# Redesigning a nanobody against Thiohalophilus glutaredoxin

The target is glutaredoxin from Thiohalophilus: MSIELVYEKTCPNIAGAREQLLRAFGEAGLTPRWREWEITDPAAPGHVHGYGSPTILVDGQDVSGAGVSGDDLCCRLYSQGETGRQQGVPAQADIVNALRSRASTSSTFPAA

The starting nanobody, numbered sequentially along its chain: QVQLVESGGSLVQPGGSLRLSCAASGRTDSIPFIGWFRQAPGKEREFVAAIFVSRGKANYADSAKGRFTLSRDNTKNTVYLQMNSLKPDDTAVYYCAAIMLIRRGGYRVTETYWGQGTQVTVSS

Predicted structure:
């Protein structure tokens, strides 16, 4: 399972995205582990280009379902569920759902 | 390299309180997150509380909210977990964890450093 945080280096929401990942891993019962790509770095792989900042990918899939958004780097806005309010980081529930979905398909025996 | 040393684990009665300490040493100036996890026998290690060092705000698991308080003393590179209203379900080994961002070529990756753990037992 590959977890990636994709961001633009001037984005004010990078810290919030890291906190959201920590909370989601905690809720999912997993040890936190992810990679970070800065969008403008020429070494960044092709699959992370075109996302707004910040974006969270699980196995290359955008946890928020929006997909590639072109050159609009910062700042990507996310719904806070039913309220219609927006925030600058992916919803915790979407991250948790993605983590749990991949863990279910990969983990068929007890940890230990 | 970061080294973490936990202390404060003990046997305590239900309803009691304990304060855990985690002293960090080594390359502590680049730690984005530091906090506490716990592991009960036969269970997975679970998140308890962590602080994002640059923002100073603590985040808590639902099981800890309202009962546990995470604080940090920057002058001693130490975090504390004040645990109140302890229940038998809180019995576990408590691990301090530092989550580092490590540069690897063109990307960064998280690496978690763990302490040795400190035993907390809540029993009548």
């Amino acid at each position: 399972m590959s977890i990636e945080l994709v961001y633009e280096k001037t984005c004010p929401n990078i810290a919030g995205a890291r906190e959201q990942l920590l909370r989601a891993f905690g809720e999912a019962g997993l040890t936190p582990r992810w990679r970070e790509w800065e969008i403008t770095d020429p070494a960044a792989p092709g699959h992370v280009h075109g996302y707004g900042s910040p974006t969270i990918l699980v196995d290359g899939q955008d946890v928020s379902g929006a997909g590639v958004s072109g050159d609009d780097l910062c700042c990507r806005l996310y719904s806070q569920g039913e309220t219609g309010r927006q925030q600058g980081v992916p919803a915790q529930a979407d991250i948790v759902n993605a983590l749990r979905s991949r863990a279910s398909t990969s983990s068929t025996f007890p940890a230990a | 390299q970061v080294q973490l040393v936990e202390s404060g684990g003990s046997l305590v009665q239900p309803g009691g309180s304990l304060r855990l300490s985690c002293a960090a040493s080594g390359r502590t100036d680049s730690i984005p997150f530091i906090g506490w996890f716990r592991q009960a026998p036969g269970k997975e290690r679970e998140f308890v509380a962590a602080i994002f060092v640059s923002r100073g705000k603590a985040n808590y698991a639902d099981s800890a909210k309202g009962r546990f308080t995470l604080s940090r003393d920057n002058t001693k590179n130490t975090v504390y977990l004040q645990m109140n209203s302890l229940k038998p379900d809180d019995t576990a080994v408590y691990y301090c964890a530092a989550i580092m961002l490590i540069r690897r070529g063109g990307y960064r990756v998280t690496e978690t450093y763990w302490g040795q753990g400190t035993q907390v037992t809540v029993s009548s």

Every structure and binding verdict here comes from computation, not from experiment.

## F33Q and V109M

What happens when the binder takes F33Q in CDR1 and V109M in CDR3? F33 rests against the target's R18, E19, L22 and W34, while V109 meets its R35.

Prediction: The pair is expected to hurt badly. The model cannot place this candidate reliably, so there are no new contacts to explain the loss.

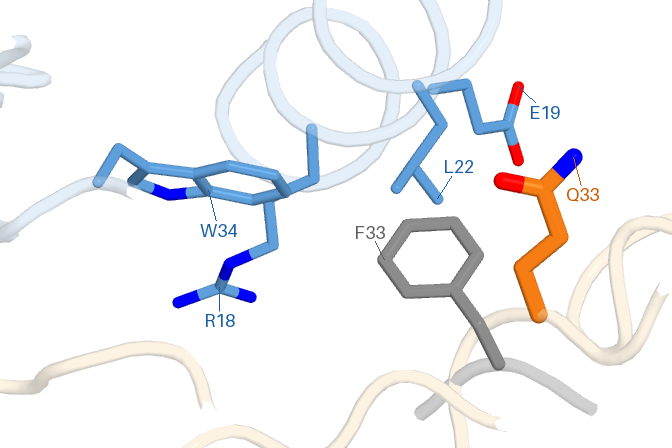
F33Q near target R18, E19, L22 and W34, with the old side chain gray, the new one orange and target residues blue. Each close-up shows one of several predicted models, with close polar atoms joined by dashes; the discussion ignores those that don't recur across predictions.

## L101F and T110S

Can CDR3 accept a larger ring with L101F and lose a methyl group with T110S? L101 contacts target R18 and E36. T110 lies against target W34 and hydrogen-bonds to its backbone through both main chain and side chain.

Prediction: This candidate is expected to be a far weaker binder. No dependable binding mode emerges, and either mutation could be responsible.

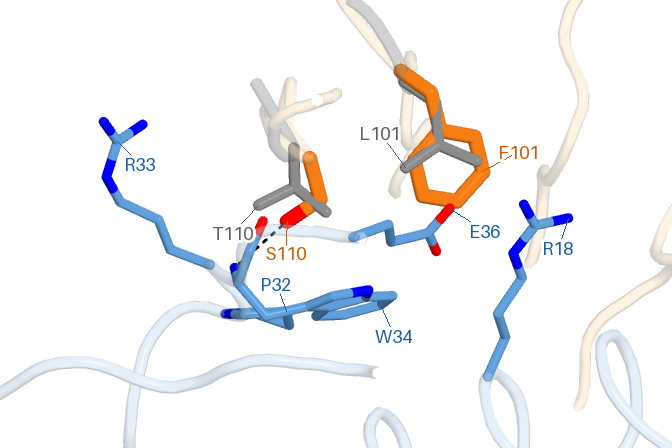
L101F and T110S with target R18, P32, R33, W34 and E36.

## Y107I and T112D

How does CDR3 respond to Y107I with T112D? Y107 lies against the target's strand residues R35 and W37, and T112 grazes its loop at T31 and P32.

Prediction: These mutations are predicted to be strongly deleterious. The complex becomes too uncertain to read. Losing an aromatic face could matter, but so could the added charge.

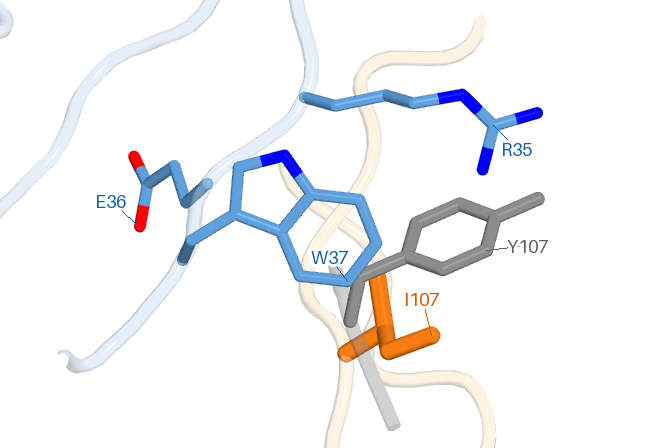
Y107I with target R35, E36 and W37.

## F33S and F52W

What if one ring disappears through F33S while another grows through F52W in CDR2? F33 touches target R18, E19, L22 and W34, and F52 meets the target helix at A15 and E19.

Prediction: The combination is expected to hurt. S33 only brushes target L22, and W52 sits against R18 and E19. The binder's T112 gains contact with target T31, but its R55 loses a salt bridge to E19. The bulky tryptophan may fit the helix less well, though its effect is not isolated.

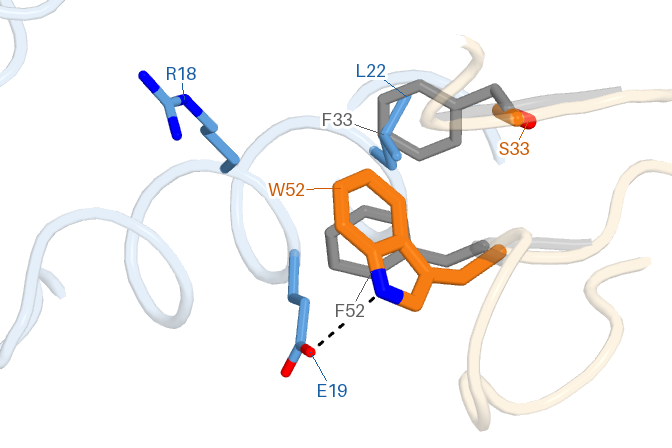
F33S and F52W near target R18, E19 and L22, with the old binder superimposed on the new pose.

## V109E

What does a negative charge do at CDR3 position 109? V109E replaces a valine that leans on target R35.

Prediction: V109E is predicted to be beneficial. The glutamate keeps that contact and adds a salt bridge to R35. Its carbon chain can lie along the arginine while its carboxylate answers the positive charge, which probably explains the gain. This becomes the best design so far, and later candidates carry E109.

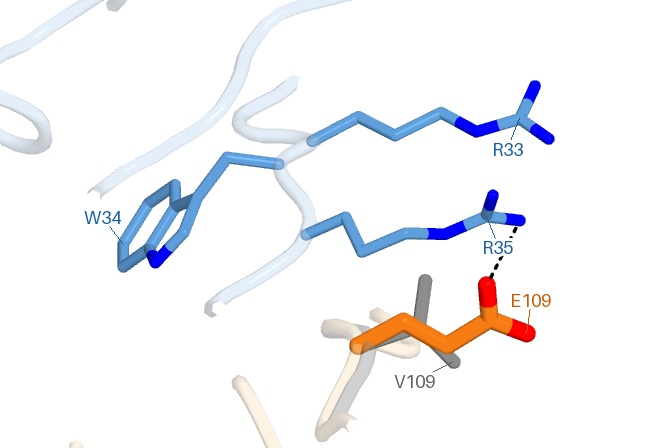
V109E with target R33, W34 and R35.

## K57E and R108P

How does the binder fare with K57E in CDR2 and R108P in CDR3? Both original residues sit near like charges, K57 by target R23 and R108 by target R18. R108 also shares a backbone hydrogen bond with target E36.

Prediction: A weaker binder is expected. E57 forms a salt bridge with target R23 but also approaches the negative E19, perhaps trading one repulsion for another. P108 touches E36 and retains the backbone bond, though proline may constrain the loop awkwardly.

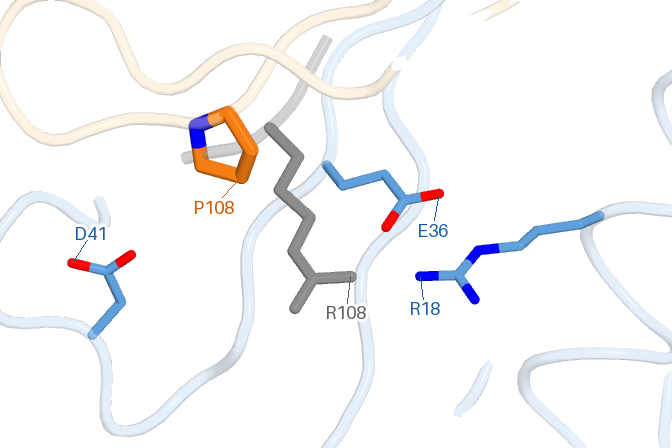
R108P with target R18, E36 and D41.

## Y107D and T110V

What follows from pairing Y107D with T110V? The binder's Y107 covers target R35 and W37, while T110 contacts W34 and hydrogen-bonds to its backbone.

Prediction: The pair is predicted to be very harmful. D107 still touches both target residues and gains a salt bridge to R35. V110 keeps the main-chain bond and reaches E36, but has no hydroxyl to offer. Elsewhere, the binder's R108 bonds to target Y7, and L101 loses E36. The new charge pairing apparently cannot repay the loss of ring and hydroxyl.

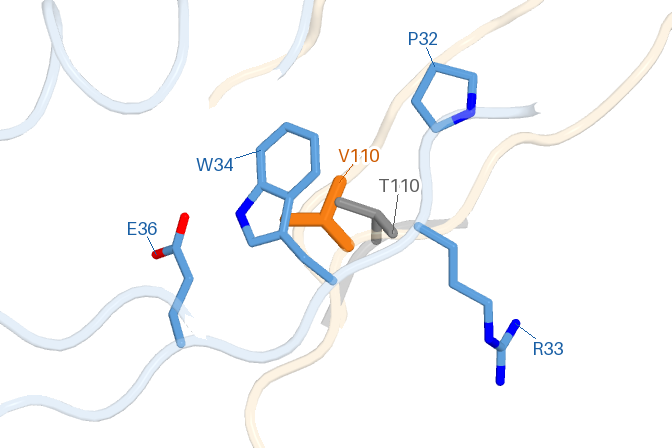
T110V with target P32, R33, W34 and E36.

## N59L and L101P

Where do N59L in CDR2 and L101P in CDR3 lead? In the best design so far, N59 touches and hydrogen-bonds to target R23, and L101 contacts R18 and E36.

Prediction: They are expected to hurt severely, and the model finds no convincing complex. Leucine cannot make asparagine's side-chain bond, and proline restricts the backbone, but neither explanation can be checked here.

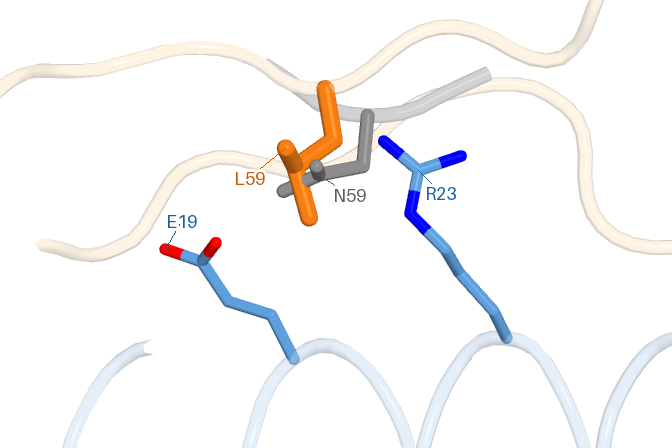
N59L with target E19 and R23.

## K57N and L101H

Do the polar replacements K57N and L101H suit this surface? The binder's K57 sits near the similarly charged target R23, while L101 rests against R18 and E36.

Prediction: This is expected to be a much weaker binder. N57 hydrogen-bonds to target E19, and the binder's E109 gains a salt bridge with target R33. However, H101 loses R18 and hardly reaches E36, suggesting that leucine's fit is worth more than these polar additions.

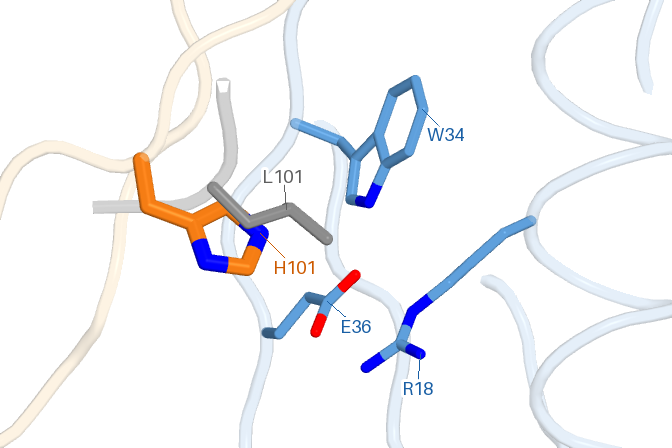
L101H with target R18, W34 and E36.

## R55F and T110N

What comes of R55F in CDR2 alongside T110N in CDR3? R55 touches target A15 and forms a salt bridge with E19. T110 holds target W34 through close contact and hydrogen bonds.

Prediction: A strongly deleterious effect is predicted. F55 stays against A15 and E19 without the salt bridge. N110 keeps the bonds to W34, adds one to the target's P32 backbone and touches R33. The contacts do not readily explain so large a drop, although a nonpolar ring is a poor partner for glutamate.

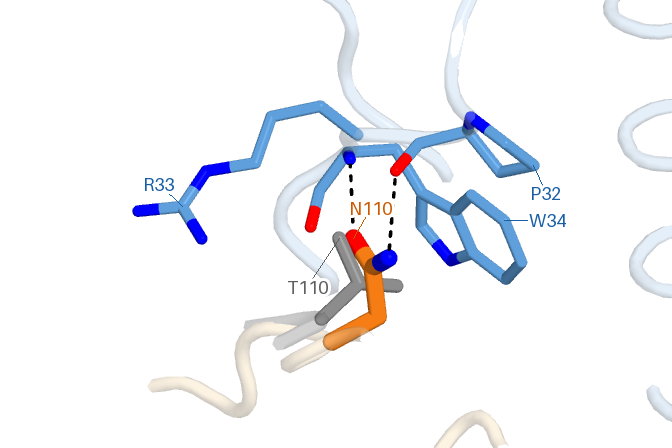
T110N with target P32, R33 and W34.

## F33E and R55Y

How do F33E and R55Y play out along the target helix? The binder's F33 currently contacts target R18 and L22, while R55 meets A15 and pairs with E19.

Prediction: Together they are predicted to be harmful. E33 retains only target L22, and Y55 makes no lasting contact. The binder's F52 shifts from A15 toward L22. Placing a carboxylate against leucine may be costly, as may the reduced coverage of the helix.

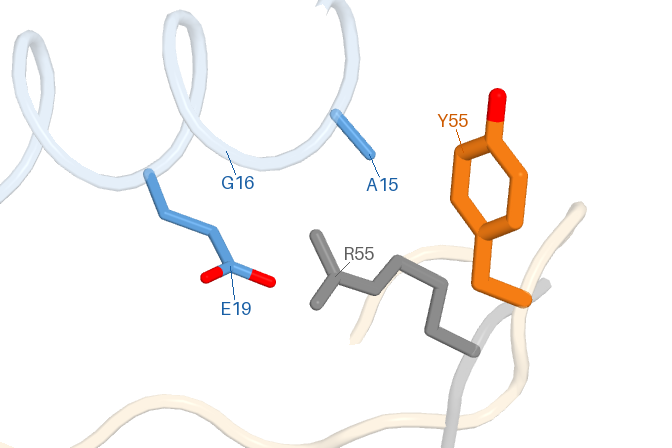
R55Y with target A15, G16 and E19.

## L101R

What does L101R do on its own? The binder's leucine contacts oppositely charged target residues, R18 and E36.

Prediction: L101R is expected to hurt greatly. The arginine forms a salt bridge with E36 but brings its positive charge close to R18. The binder's K57 and R108 no longer sit near like charges, yet that does not compensate. Given the phenylalanine, proline and histidine candidates too, this site probably favors leucine's shape and nonpolar surface.

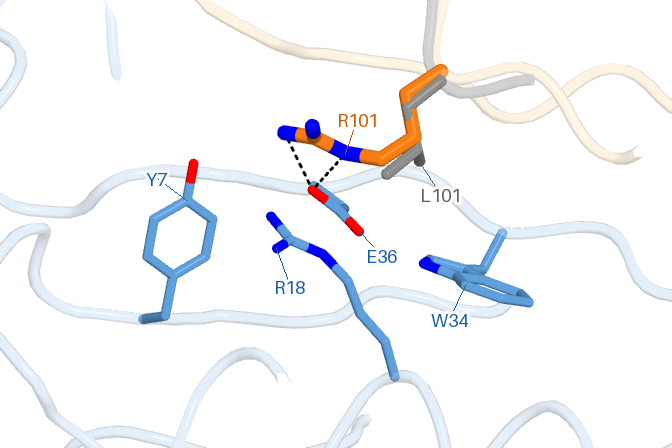
L101R with target Y7, R18, W34 and E36.

## F52P and T110V

What happens when F52P accompanies T110V? The binder's F52 now lies against target A15, R18 and E19, and T110 contacts W34 and bonds to its backbone.

Prediction: The combination is predicted to be roughly neutral, so the best design so far stays. P52 just skims target E19, while V110 preserves the contact and main-chain bond with W34. The binder's F33 gains E19 and K57 leaves R23, but R55 loses its salt bridge and L101 loses R18. The threonine hydroxyl seems dispensable here, pointing toward Y107D as the main problem in the earlier T110V candidate.

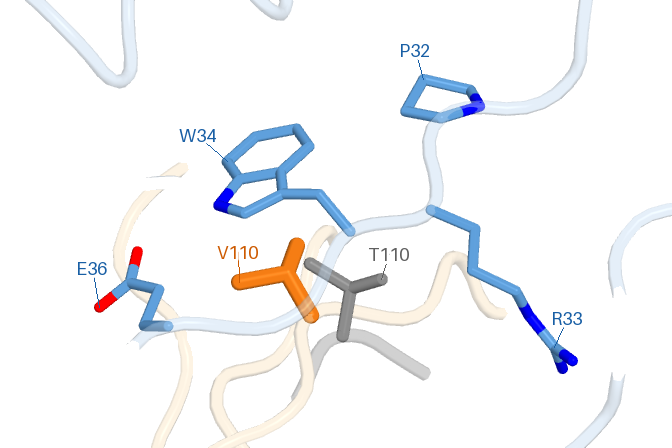
T110V alongside target P32, R33, W34 and E36.

## Y107E and T110I

How does CDR3 handle Y107E with T110I? Y107 spans target R35 and W37, and T110 is hydrogen-bonded to the backbone of W34.

Prediction: Expect a far weaker binder. E107 forms a salt bridge with R35 and touches W37, while I110 keeps the contact and main-chain bond with W34. The binder's R108 moves clear of target R18, but L101 loses both R18 and E36. Tyrosine's broad ring may help seat this loop in a way a carboxylate cannot.

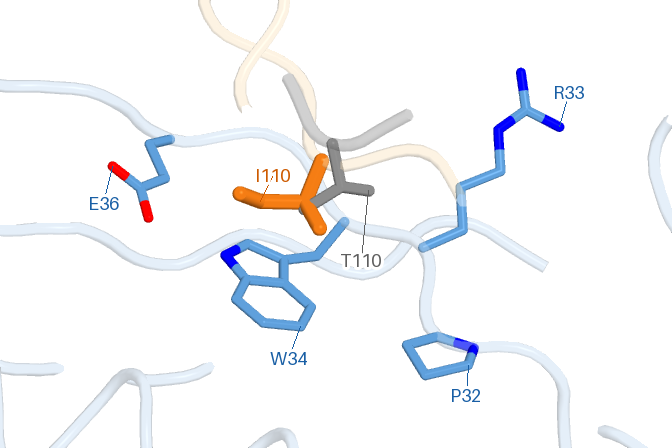
T110I with target P32, R33, W34 and E36.

## R55K

Does it matter which positive residue occupies binder position 55? R55K replaces an arginine that touches target A15 and forms a salt bridge with E19.

Prediction: The mutation is predicted to be harmless, with no real gain, and is not carried forward. K55 only grazes A15 and makes no salt bridge. That bridge probably contributes little, perhaps because water competes well for surface charges.

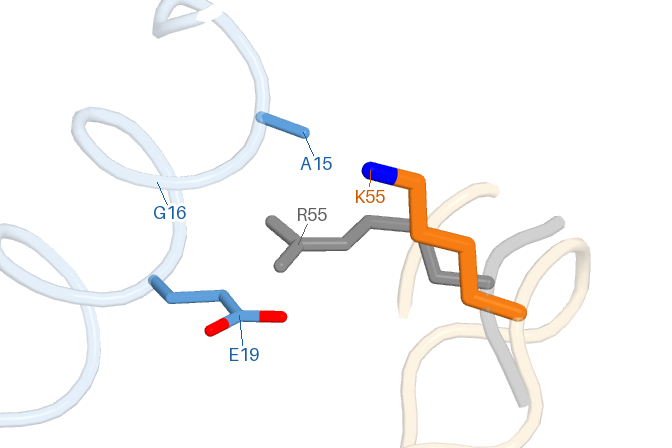
R55K with target A15, G16 and E19.

## R55W and Y107D

What results from R55W together with Y107D? The binder's R55 meets target A15 and E19, while Y107 rests on R35 and W37.

Prediction: These mutations are predicted to be highly deleterious. W55 contacts only A15, which the binder's F52 loses. D107 again pairs with R35 and touches W37. An acid repeatedly appears to be a poor substitute for this tyrosine, though the tryptophan may share the blame.

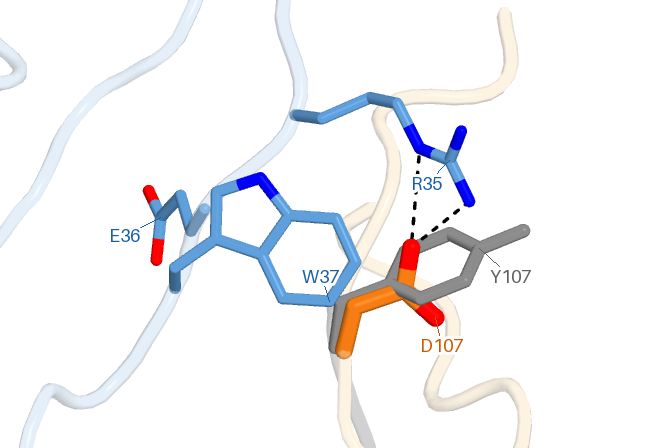
Y107D with target R35, E36 and W37.

## P32I and R108L

What do P32I in CDR1 and R108L in CDR3 bring? The binder's P32 has no consistent target contact. R108 shares a backbone hydrogen bond with target E36 and sits near the positive R18.

Prediction: The pair is expected to help. I32 lightly touches target R18 and W34, while L108 preserves the backbone bond without the repulsive charge. The binder's F33 gains E19, and L101 loses R18. Charge relief and extra nonpolar contact are both plausible causes. Both mutations join E109 in the best design so far.

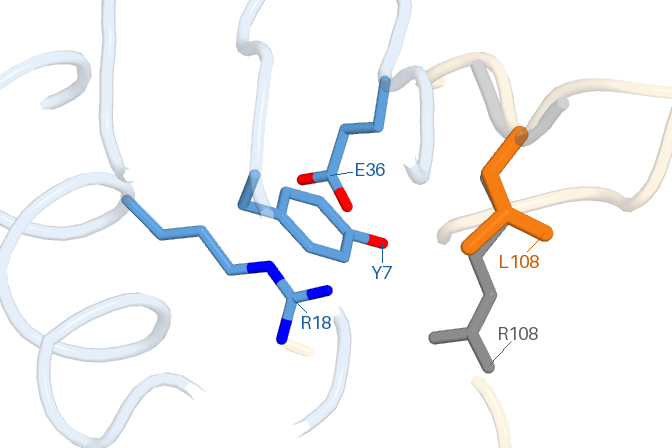
R108L with target Y7, R18 and E36.

## F33S and I99V

What happens when two binder side chains shrink, through F33S in CDR1 and I99V in CDR3? F33 now contacts target R18, E19 and L22, and I99 touches the target's P32.

Prediction: A stronger binder is expected, and both mutations are kept. S33 contacts only target L22, while V99 reaches both L22 and P32. The binder's F52 moves from A15 onto L22 and R23, and its S54 hydrogen-bonds to E19. Framework residues F37 and F47 lose target P32 and L22, respectively. Smaller side chains may let the helix settle differently. Since F33S also appeared in a less favorable candidate, its value probably depends on its neighbors.

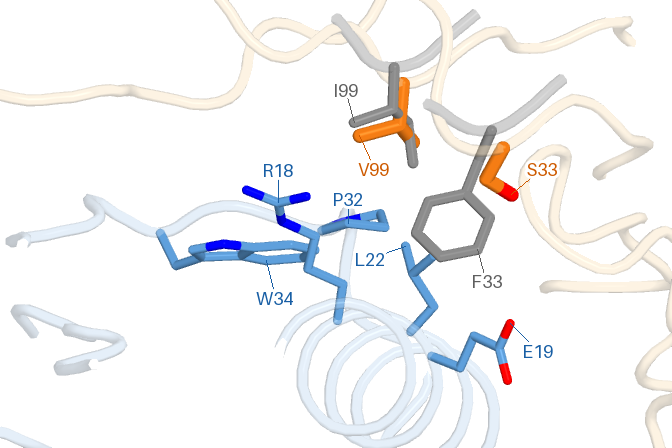
F33S and I99V with target R18, E19, L22, P32 and W34.

## The resulting design

The best design overall carries P32I, F33S, I99V, R108L and V109E. Its interface is modelled with confidence, and it is predicted to bind far better than the starting nanobody.

Its sequence is: QVQLVESGGSLVQPGGSLRLSCAASGRTDSIISIGWFRQAPGKEREFVAAIFVSRGKANYADSAKGRFTLSRDNTKNTVYLQMNSLKPDDTAVYYCAAVMLIRRGGYLETETYWGQGTQVTVSS

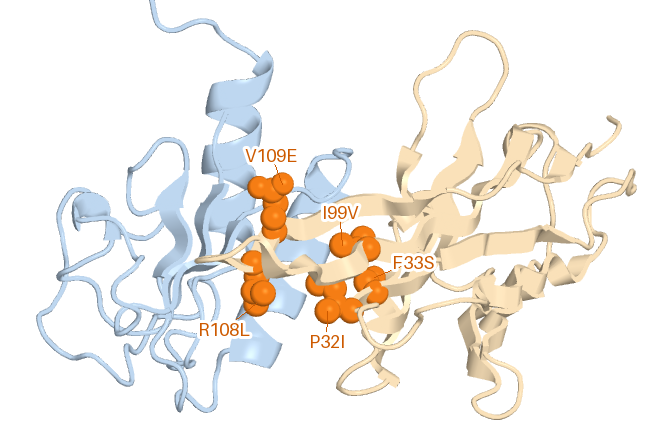
The final complex, with the target pale blue, the binder pale orange and the mutated side chains as orange spheres.

## What this target wants from a binder

The predictions favor a CDR3 that follows the target from W34 to W37, secured by backbone hydrogen bonds from binder positions 108 and 110. They favor leucine at 101 against target R18 and E36, tyrosine at 107 across R35 and W37, and glutamate at 109 to pair with R35. Position 108 does well with an uncharged leucine, and 110 suits threonine, with valine tolerated in one combination.

Along the target helix, the favored arrangement surrounds L22 with the binder's small S33 and V99 and its aromatic F52, with I32 nearby against target W34. The binder's S54 and R55 provide polar partners for target E19, although lysine serves about equally well at 55.

The predictions argue against positive charge beside target R18 and against replacing the binder's L101 or Y107. Aromatics at 55 and acids at 107 also fare poorly, though they appear only in paired mutations. A new salt bridge looks most useful when, as with E109, it preserves the fit already there.